Minibinder design against an ankyrin repeat protein

The starting design is a 93-residue minibinder that lays a helix and a strand against its target, an ankyrin repeat domain-containing protein from Paenibacillus selenitireducens.

Target sequence: MPVGNAHGDLERIKQLLDQEPGLINASWDWGNGDWETALGATAHMGRKDIASFLLSKGARIDLFATAMLGKIDIVIAMLTDNPNLKHSLGPHGIPLINHAEAGGDDSLTVVEYLRQ

Starting binder: QRIRIVDARATIDDDGRVRASILRPSDDPALDEFARRSVRNGVALALLDPPAARGGRPGAPAAVRPDDVDGYDVRFSVDDDGNIRARLTPVRN

The predicted pose of the binder on its target:
Amino acid sequence: MPVGNAHGDLERIKQLLDQEPGLINASWDWGNGDWETALGATAHMGRKDIASFLLSKGARIDLFATAMLGKIDIVIAMLTDNPNLKHSLGPHGIPLINHAEAGGDDSLTVVEYLRQ
Amino acid sequence: QRIRIVDARATIDDDGRVRASILRPSDDPALDEFARRSVRNGVALALLDPPAARGGRPGAPAAVRPDDVDGYDVRFSVDDDGNIRARLTPVRN
Repeated sequence: MPVGNAHGDLERIKQLLDQEPGLINASWDWGNGDWETALGATAHMGRKDIASFLLSKGARIDLFATAMLGKIDIVIAMLTDNPNLKHSLGPHGIPLINHAEAGGDDSLTVVEYLRQ
Repeated sequence: QRIRIVDARATIDDDGRVRASILRPSDDPALDEFARRSVRNGVALALLDPPAARGGRPGAPAAVRPDDVDGYDVRFSVDDDGNIRARLTPVRN
């Protein structure tokens, strides 16, 4: 049974942030030299319910999370301002388009935009 | 810019319970206690669901699974803007 799936992860994250709300934007390196915030993790894994919760608690949104969430107007504005961001890599060296792909059907417009 | 640093240790007992202690305090006891709680809670969460913490750059070693370690030494830092970073080093027997 998928007890540790997205629903279980969301409840554990809520519990952590209820106890320590100051951690909302903390960056963690677990010994592999690759720094990540909670929102960043949800963005490359496509966990929209967790990402939405984190944003409601003050997580700083970034390009990678906007791509995963399908926020096409924000993605276009940022890439118009700086086209070099199209090929940028998020945490773990994961490309921007892979974040958009992790968003599933809600983010297809972003995926199509980034493929041009 | 001033960066405040707390060095802490998380230990994981045979039941999987996590305790945290301060190895080197900052000049701010409230920060020290916040760091201790944050280290305890962050490690406890990782024991339950490590995939979000396991990414790595190409060529880097795989992230150490929590069941292979006795705990972590943690450098917990906070800058003047309130940005928090935690660098964890696994401790193994």

On the binder's first helix, Phe34 rests on target Glu20 and Leu23, and Arg37 forms a salt bridge with Glu20. Further along, Ser38, Asn41, Ala46 and Leu48 meet target Leu23, Leu16, Trp30 and Arg12, respectively. The binder's fourth strand pairs with the target's Ser27 to Asp29 strand through backbone hydrogen bonds from Ile84, Ala86 and Leu88. Binder Ala86 and Leu88 lie against target Trp28, Leu88 and Tyr72 against Trp30, and Arg85 against Trp35.

All structures and outcomes here come from computer prediction, and none has been measured. Each round is compared with the parent sequence, the best design so far, and its changes are carried forward only if computed binding goes up.

Round 1. P61L and R87I together send computed binding down. Binder position 61, in a loop, has no lasting contact as either residue. On the fourth strand, Arg87 only grazes target Asp29 and Trp35, whereas isoleucine rests on Trp35. The binder shifts and its Val64 reaches target Trp30. Losing a positive charge near Asp29 may matter, but the two changes cannot be separated.

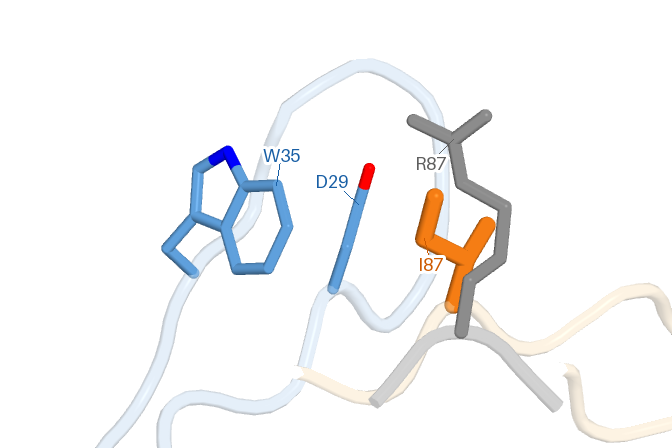
R87I beside target Asp29 and Trp35, with the old side chain in gray, the new one in orange and target residues in blue. Here and below, any dashes link polar atoms that lie close in one sampled model; the text follows the consensus of the predictions, so the two can differ.

Round 2. With A46T and L88Q, computed binding falls steeply. In the parent sequence both binder residues touch target Trp30, and Leu88 also covers Trp28. The variant has no reliable placement, so its contacts are unknown. A polar amide is plausibly a poor substitute for leucine against tryptophan rings, though the threonine may contribute.

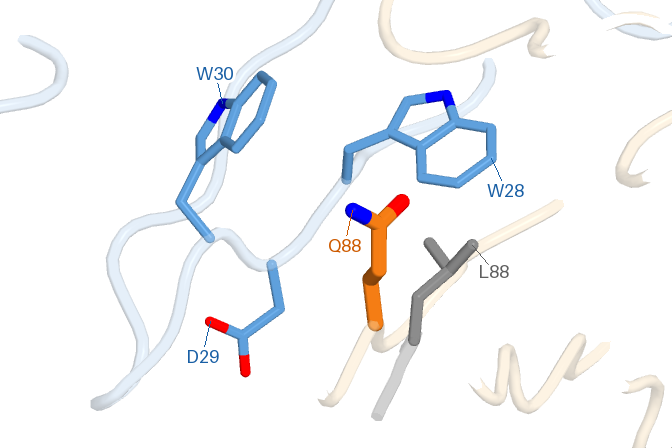
L88Q with target Trp28, Asp29 and Trp30.

Round 3. S38Y, A53F and R85S bring a large drop in computed binding. Binder Tyr38 keeps the serine's contact with target Leu23 and adds Trp28. Ser85 still meets target Trp35, and loop position 53 stays unengaged. As the binder moves, its helix gains contacts elsewhere, but Ile84 loses target Ala26 and its backbone bond to Ser27. The bulky tyrosine may be prying the strands apart.

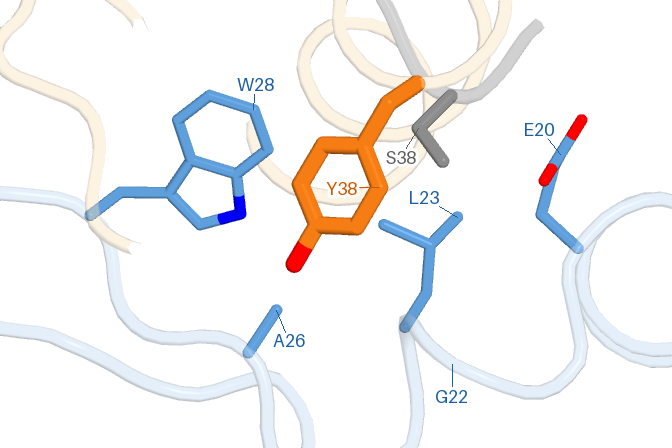
S38Y with target Glu20, Gly22, Leu23, Ala26 and Trp28.

Round 4. F34T, R37N and A63L leave computed binding about level. On the binder's helix, Thr34 gives up the phenylalanine's contact with target Leu23 and only brushes Glu20, while Asn37 replaces the salt bridge to Glu20 with a hydrogen bond. Loop position 63 loses a faint touch on target Asn32. Neither the ring nor this salt bridge appears essential.

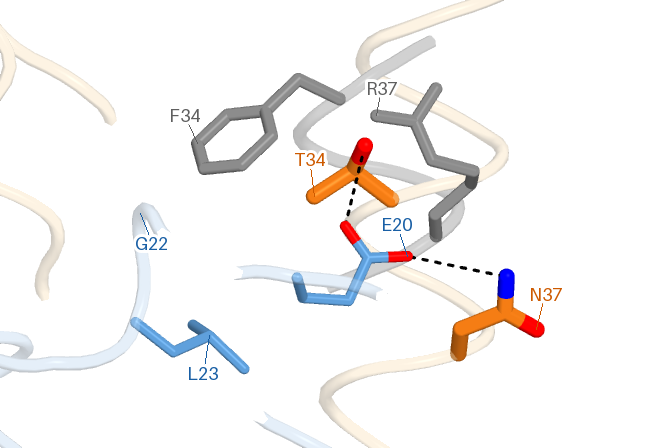
F34T and R37N with target Glu20, Gly22 and Leu23.

Round 5. Computed binding goes down with D49N and R85V. Binder Asp49, in the loop after the helix, skims target Arg47, and asparagine holds no contact there. Val85 lies on target Trp35 as the arginine did. The binder shifts, but these small contact differences do not explain the decline.

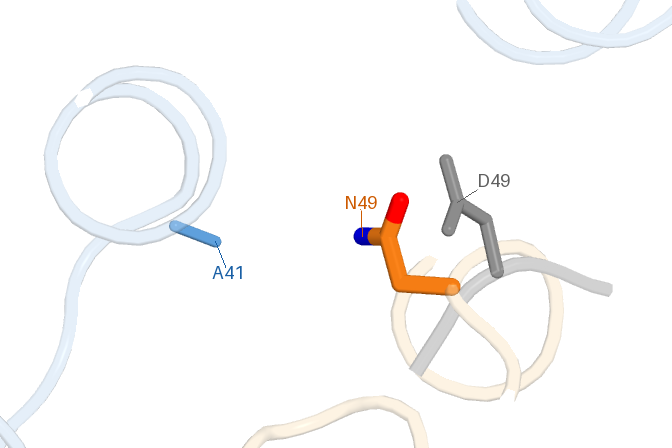
D49N near target Ala41, with the old binder overlaid on the new pose.

Round 6. R57F and P90L make no appreciable difference to computed binding. In a binder loop, Phe57 settles on target His92, which the arginine scarcely reached. On the fourth strand, Leu90 loses the proline's slight contact with target Trp30. An extra aromatic contact does not guarantee a gain.

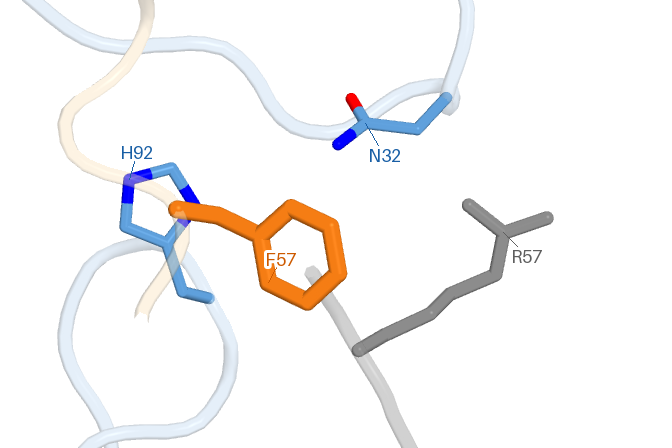
R57F with target Asn32 and His92, the old binder overlaid on the new pose.

Round 7. After R54M and R85F, computed binding holds roughly steady. Binder loop position 54 has no lasting contact before or after. Phe85 takes over the arginine's place on target Trp35 as the binder shifts, which suggests that this contact needs no positive charge.

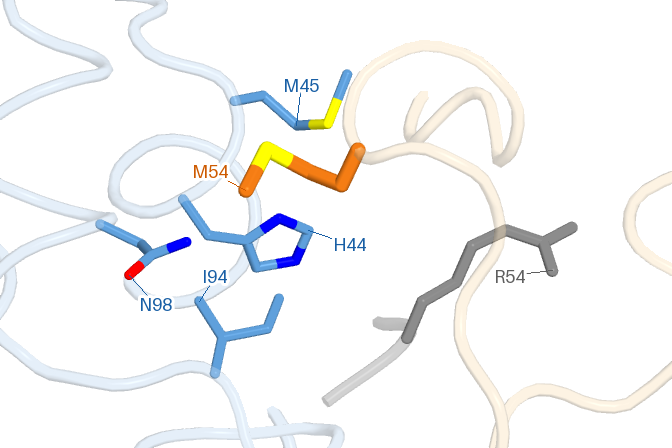
R54M near target His44, Met45, Ile94 and Asn98, with the old binder overlaid on the new pose.

Round 8. A46G, A52R and L88E drive computed binding far down. Binder Glu88 still touches target Trp28, but loses Trp30 and the backbone bond to Asp29. Gly46 and Tyr72 also come off Trp30, and loop position 52 no longer grazes target Met45. New contacts along the shifted helix do not compensate. A carboxylate probably suits this aromatic patch poorly, and glycine may also loosen the helix.

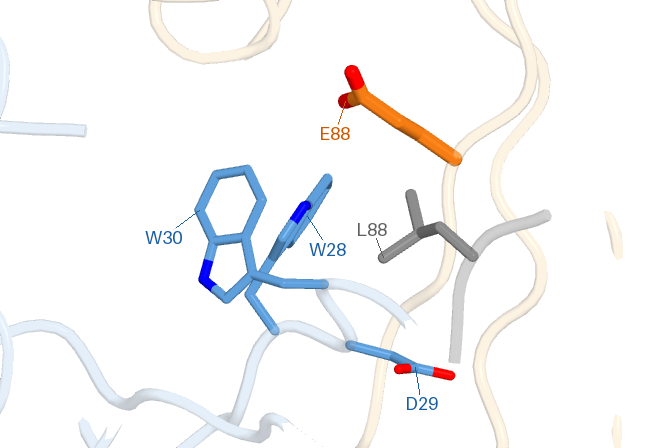
L88E with target Trp28, Asp29 and Trp30.

Round 9. P51Y, R85E and R87K leave computed binding essentially unchanged. Binder Pro51 only skimmed target Met45, whereas tyrosine reaches His44 and His92. Glu85 stays on target Trp35, and Lys87 touches that ring while forming a salt bridge with Asp29. The shift also brings binder Asp49 close to target Glu36, and that repulsion may offset the gains.

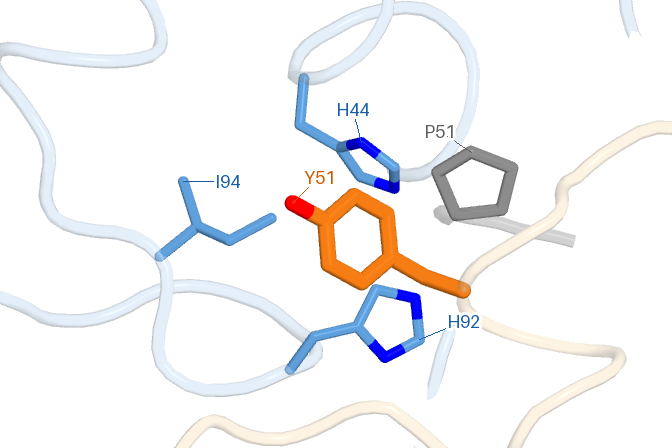
P51Y with target His44, His92 and Ile94, the old binder overlaid on the new pose.

Round 10. Computed binding drops sharply with F34L, R85P and A86E. No dependable pose emerges to compare with the parent sequence, where these binder positions meet target Leu23, Trp35 and Trp28, respectively. Proline lacks a backbone NH and tends to distort strands, while glutamate would put a charge against Trp28. Either could upset the pairing.

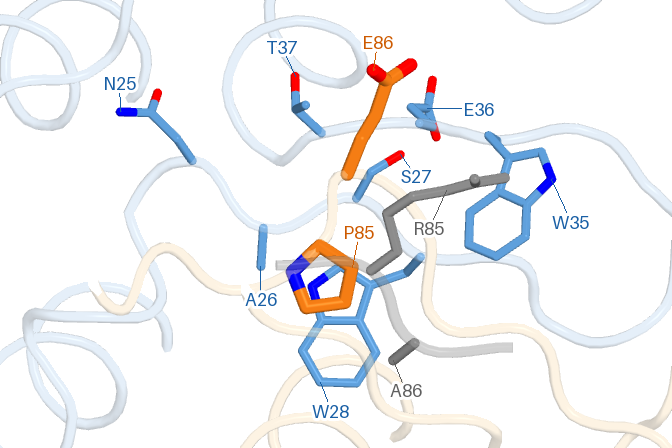
A86E and R85P with target Asn25 to Trp28 and Trp35 to Thr37, the variant overlaid on the earlier design's pose.

Round 11. L48R and A86W also take computed binding a long way down. The prediction cannot place this variant with confidence. Binder Leu48 lay against target Arg12, so arginine would bring like charges together. Tryptophan may be too large for the space Ala86 occupies beside target Trp28. Either explanation could hold.

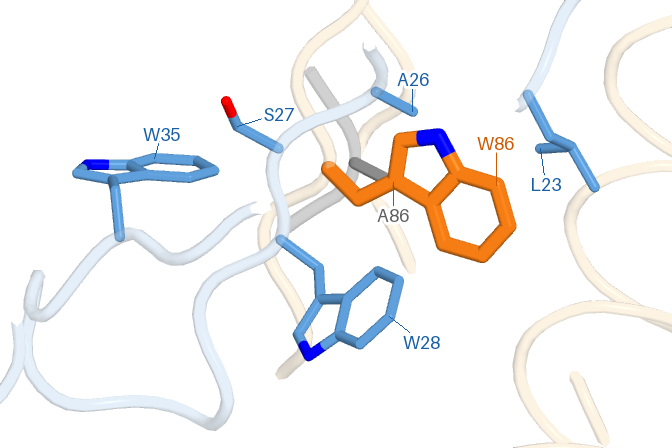
A86W with target Leu23, Ala26, Ser27, Trp28 and Trp35.

Round 12. R87K with L88D lowers computed binding severely. The binder again has no trustworthy position. Lys87 was tolerated in round 9, so suspicion falls on Asp88, which replaces the leucine on target Trp28 and Trp30 with a short, charged side chain.

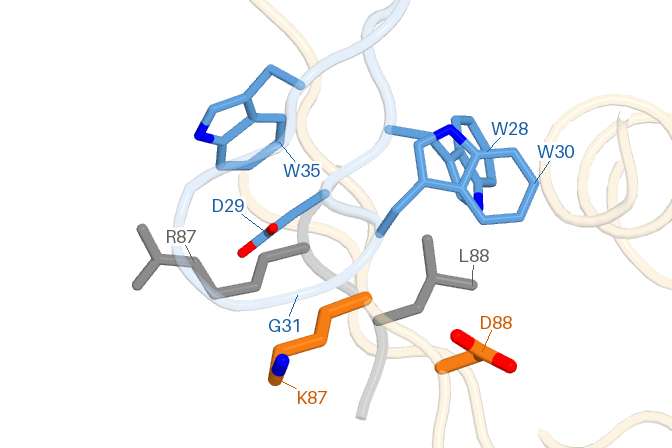
L88D and R87K with target Trp28, Asp29, Trp30, Gly31 and Trp35.

Round 13. D49E, A63G and R87K have little effect on computed binding. Binder positions 49 and 63 lose their faint touches on target Arg47 and Asn32, while Arg57 reaches Met45 in the shifted pose. Lys87 again bridges to target Asp29 and rests on Trp35 with no net gain, further pointing to Asp88 as the trouble in round 12.

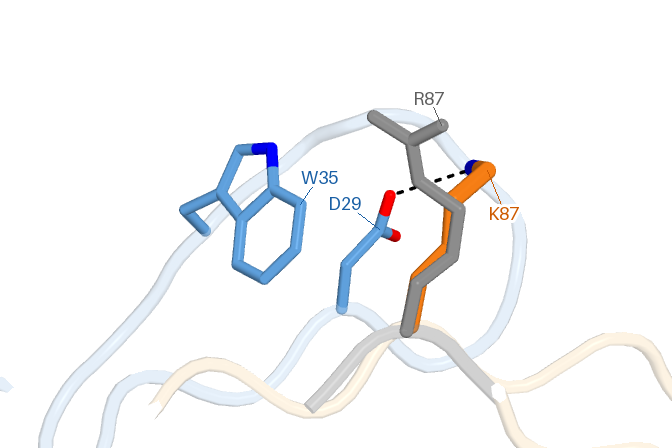
R87K with target Asp29 and Trp35.

Round 14. With A46E, A60Y and L88V, computed binding stays about where it was. Binder Val88 preserves the contacts with target Trp28 and Trp30 and the backbone bond to Asp29, so a smaller hydrophobic residue seems adequate. Glu46 leaves Trp30 for target Leu16 and a salt bridge with Arg12, as binder Ser38 and Asn41 lose their contacts. Loop position 60 remains unengaged.

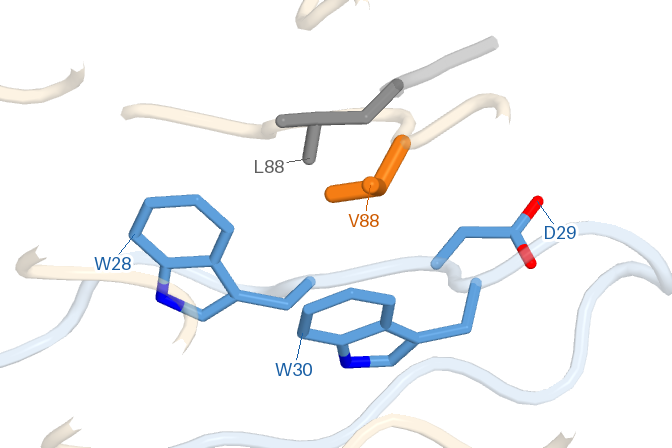
L88V with target Trp28, Asp29 and Trp30.

Round 15. D49W and A63S send computed binding up. Where binder Asp49 hardly touched the target, tryptophan lies against Ile13, Ala41, Thr42 and Met45, a largely nonpolar surface on the target's helices. The binder shifts, bringing its Ala44 and Leu45 onto target Leu16 and its Phe34 off Glu20. Ser63 has no lasting contact, so burial of the large ring is the likelier cause. This variant becomes the parent sequence.

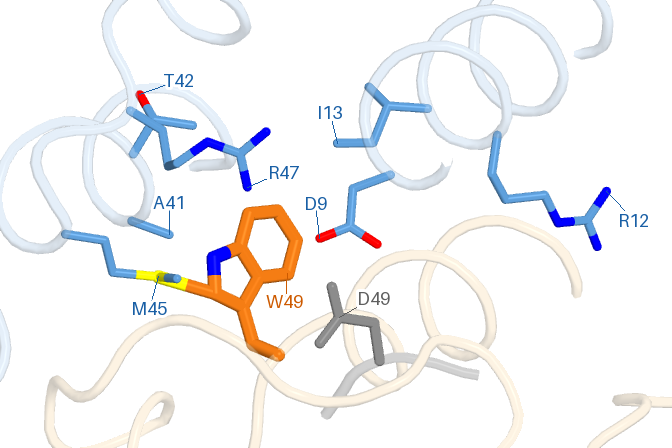
D49W with target Asp9, Arg12, Ile13, Ala41, Thr42, Met45 and Arg47.

Round 16. L48M and Y72L barely move computed binding. Binder Met48 keeps the leucine's contacts with target Arg12 and Ile13 and adds Asp9. On the third strand, Leu72 touches target Trp30 as tyrosine did. Binder Arg40 also gains a salt bridge with target Glu20. Both changed positions seem to accept other hydrophobic side chains.

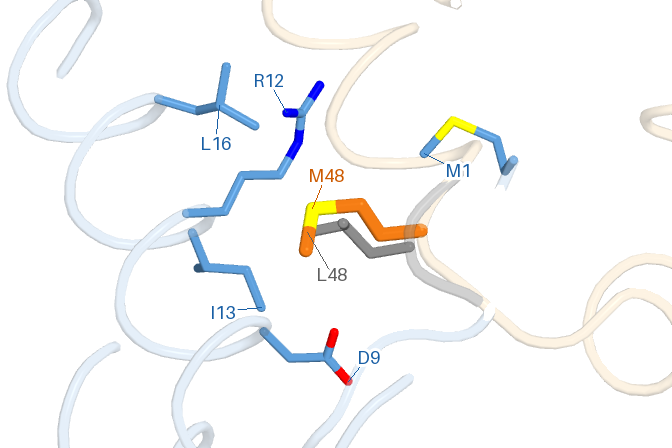
L48M with target Met1, Asp9, Arg12, Ile13 and Leu16.

Round 17. P61L and L88K cut computed binding heavily. Binder position 61 still has no lasting contact. Lys88 reaches target Trp28 and Trp30 but loses the backbone bond to Asp29, and binder Tyr72 leaves Trp30 as Pro51 moves onto it. Positive charge seems no more welcome at 88 than negative, though P61L also accompanied the decline in round 1.

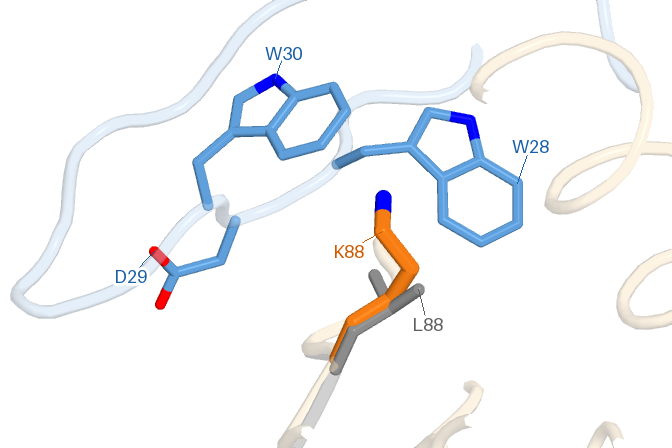
L88K with target Trp28, Asp29 and Trp30.

Round 18. Under S38D, R85A and A86S, computed binding plunges. No reliable pose remains. Aspartate would put a charge against target Leu23, alanine would offer Trp35 little surface, and serine would bring a hydroxyl up to Trp28. Each could weaken nonpolar contact, and their shares cannot be told apart.

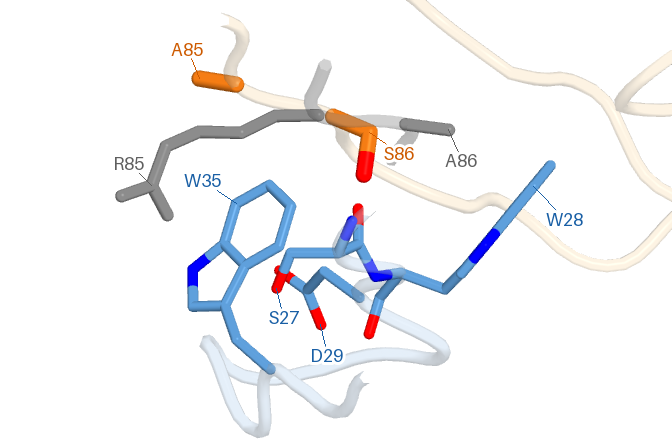
A86S and R85A with target Ser27, Trp28, Asp29 and Trp35, the variant overlaid on the earlier design's pose.

Round 19. Computed binding goes up with N41R, S77R and A86L. Binder Arg41 keeps the asparagine's contacts with target Leu16 and Glu20 and its hydrogen bond to Gln19, trading a bond to the Leu16 backbone for a salt bridge with Glu20. Leu86 retains the strand pairing and offers target Trp28 more nonpolar surface, while position 77 stays unengaged. Binder Leu45 and Ala46 move onto Trp28, although contacts with target Leu23 and Met45 and the salt bridge from binder Arg87 to Asp29 are lost. Arg41 and Leu86 may both help, and all three changes are kept.

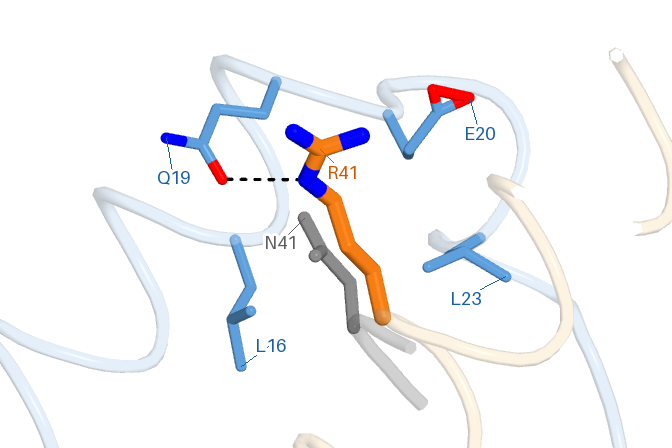
N41R with target Leu16, Gln19, Glu20 and Leu23.

The best design overall comes from round 19 and carries N41R, D49W, A63S, S77R and A86L. Its computed binding is far above that of the start, and its interface is predicted with confidence.

Final binder: QRIRIVDARATIDDDGRVRASILRPSDDPALDEFARRSVRRGVALALLWPPAARGGRPGAPASVRPDDVDGYDVRFRVDDDGNIRLRLTPVRN

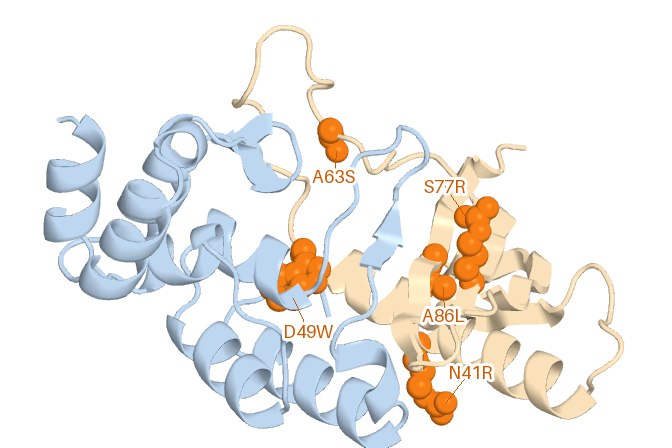
The final complex, with the target in pale blue, the binder in pale orange and side chains that differ from the start as orange spheres.

What does this target want? The predictions favor an intact backbone pairing of binder positions 84, 86 and 88 with target Ser27 and Asp29, backed by aliphatic side chains on Trp28 and Trp30. That means leucine or valine at 88, and leucine or alanine at 86. On the helix, they favor hydrophobic residues from 44 to 48 facing target Ile13, Leu16 and the same tryptophans, with arginine at 41 reaching Gln19 and Glu20. At 49 they favor tryptophan, which finally lies among target Ile13, Trp28, Ala38, Ala41, Thr42 and Ile50.

The predictions argue against polar or charged residues at 86 and 88, tryptophan at 86, proline at 85, arginine at 48, and tyrosine or aspartate at 38. Each was tried alongside other changes, so the repeated pattern at 88 is the firmest warning. Extra contacts from loop positions 51 and 57, or a salt bridge from 87, bring no clear predicted gain.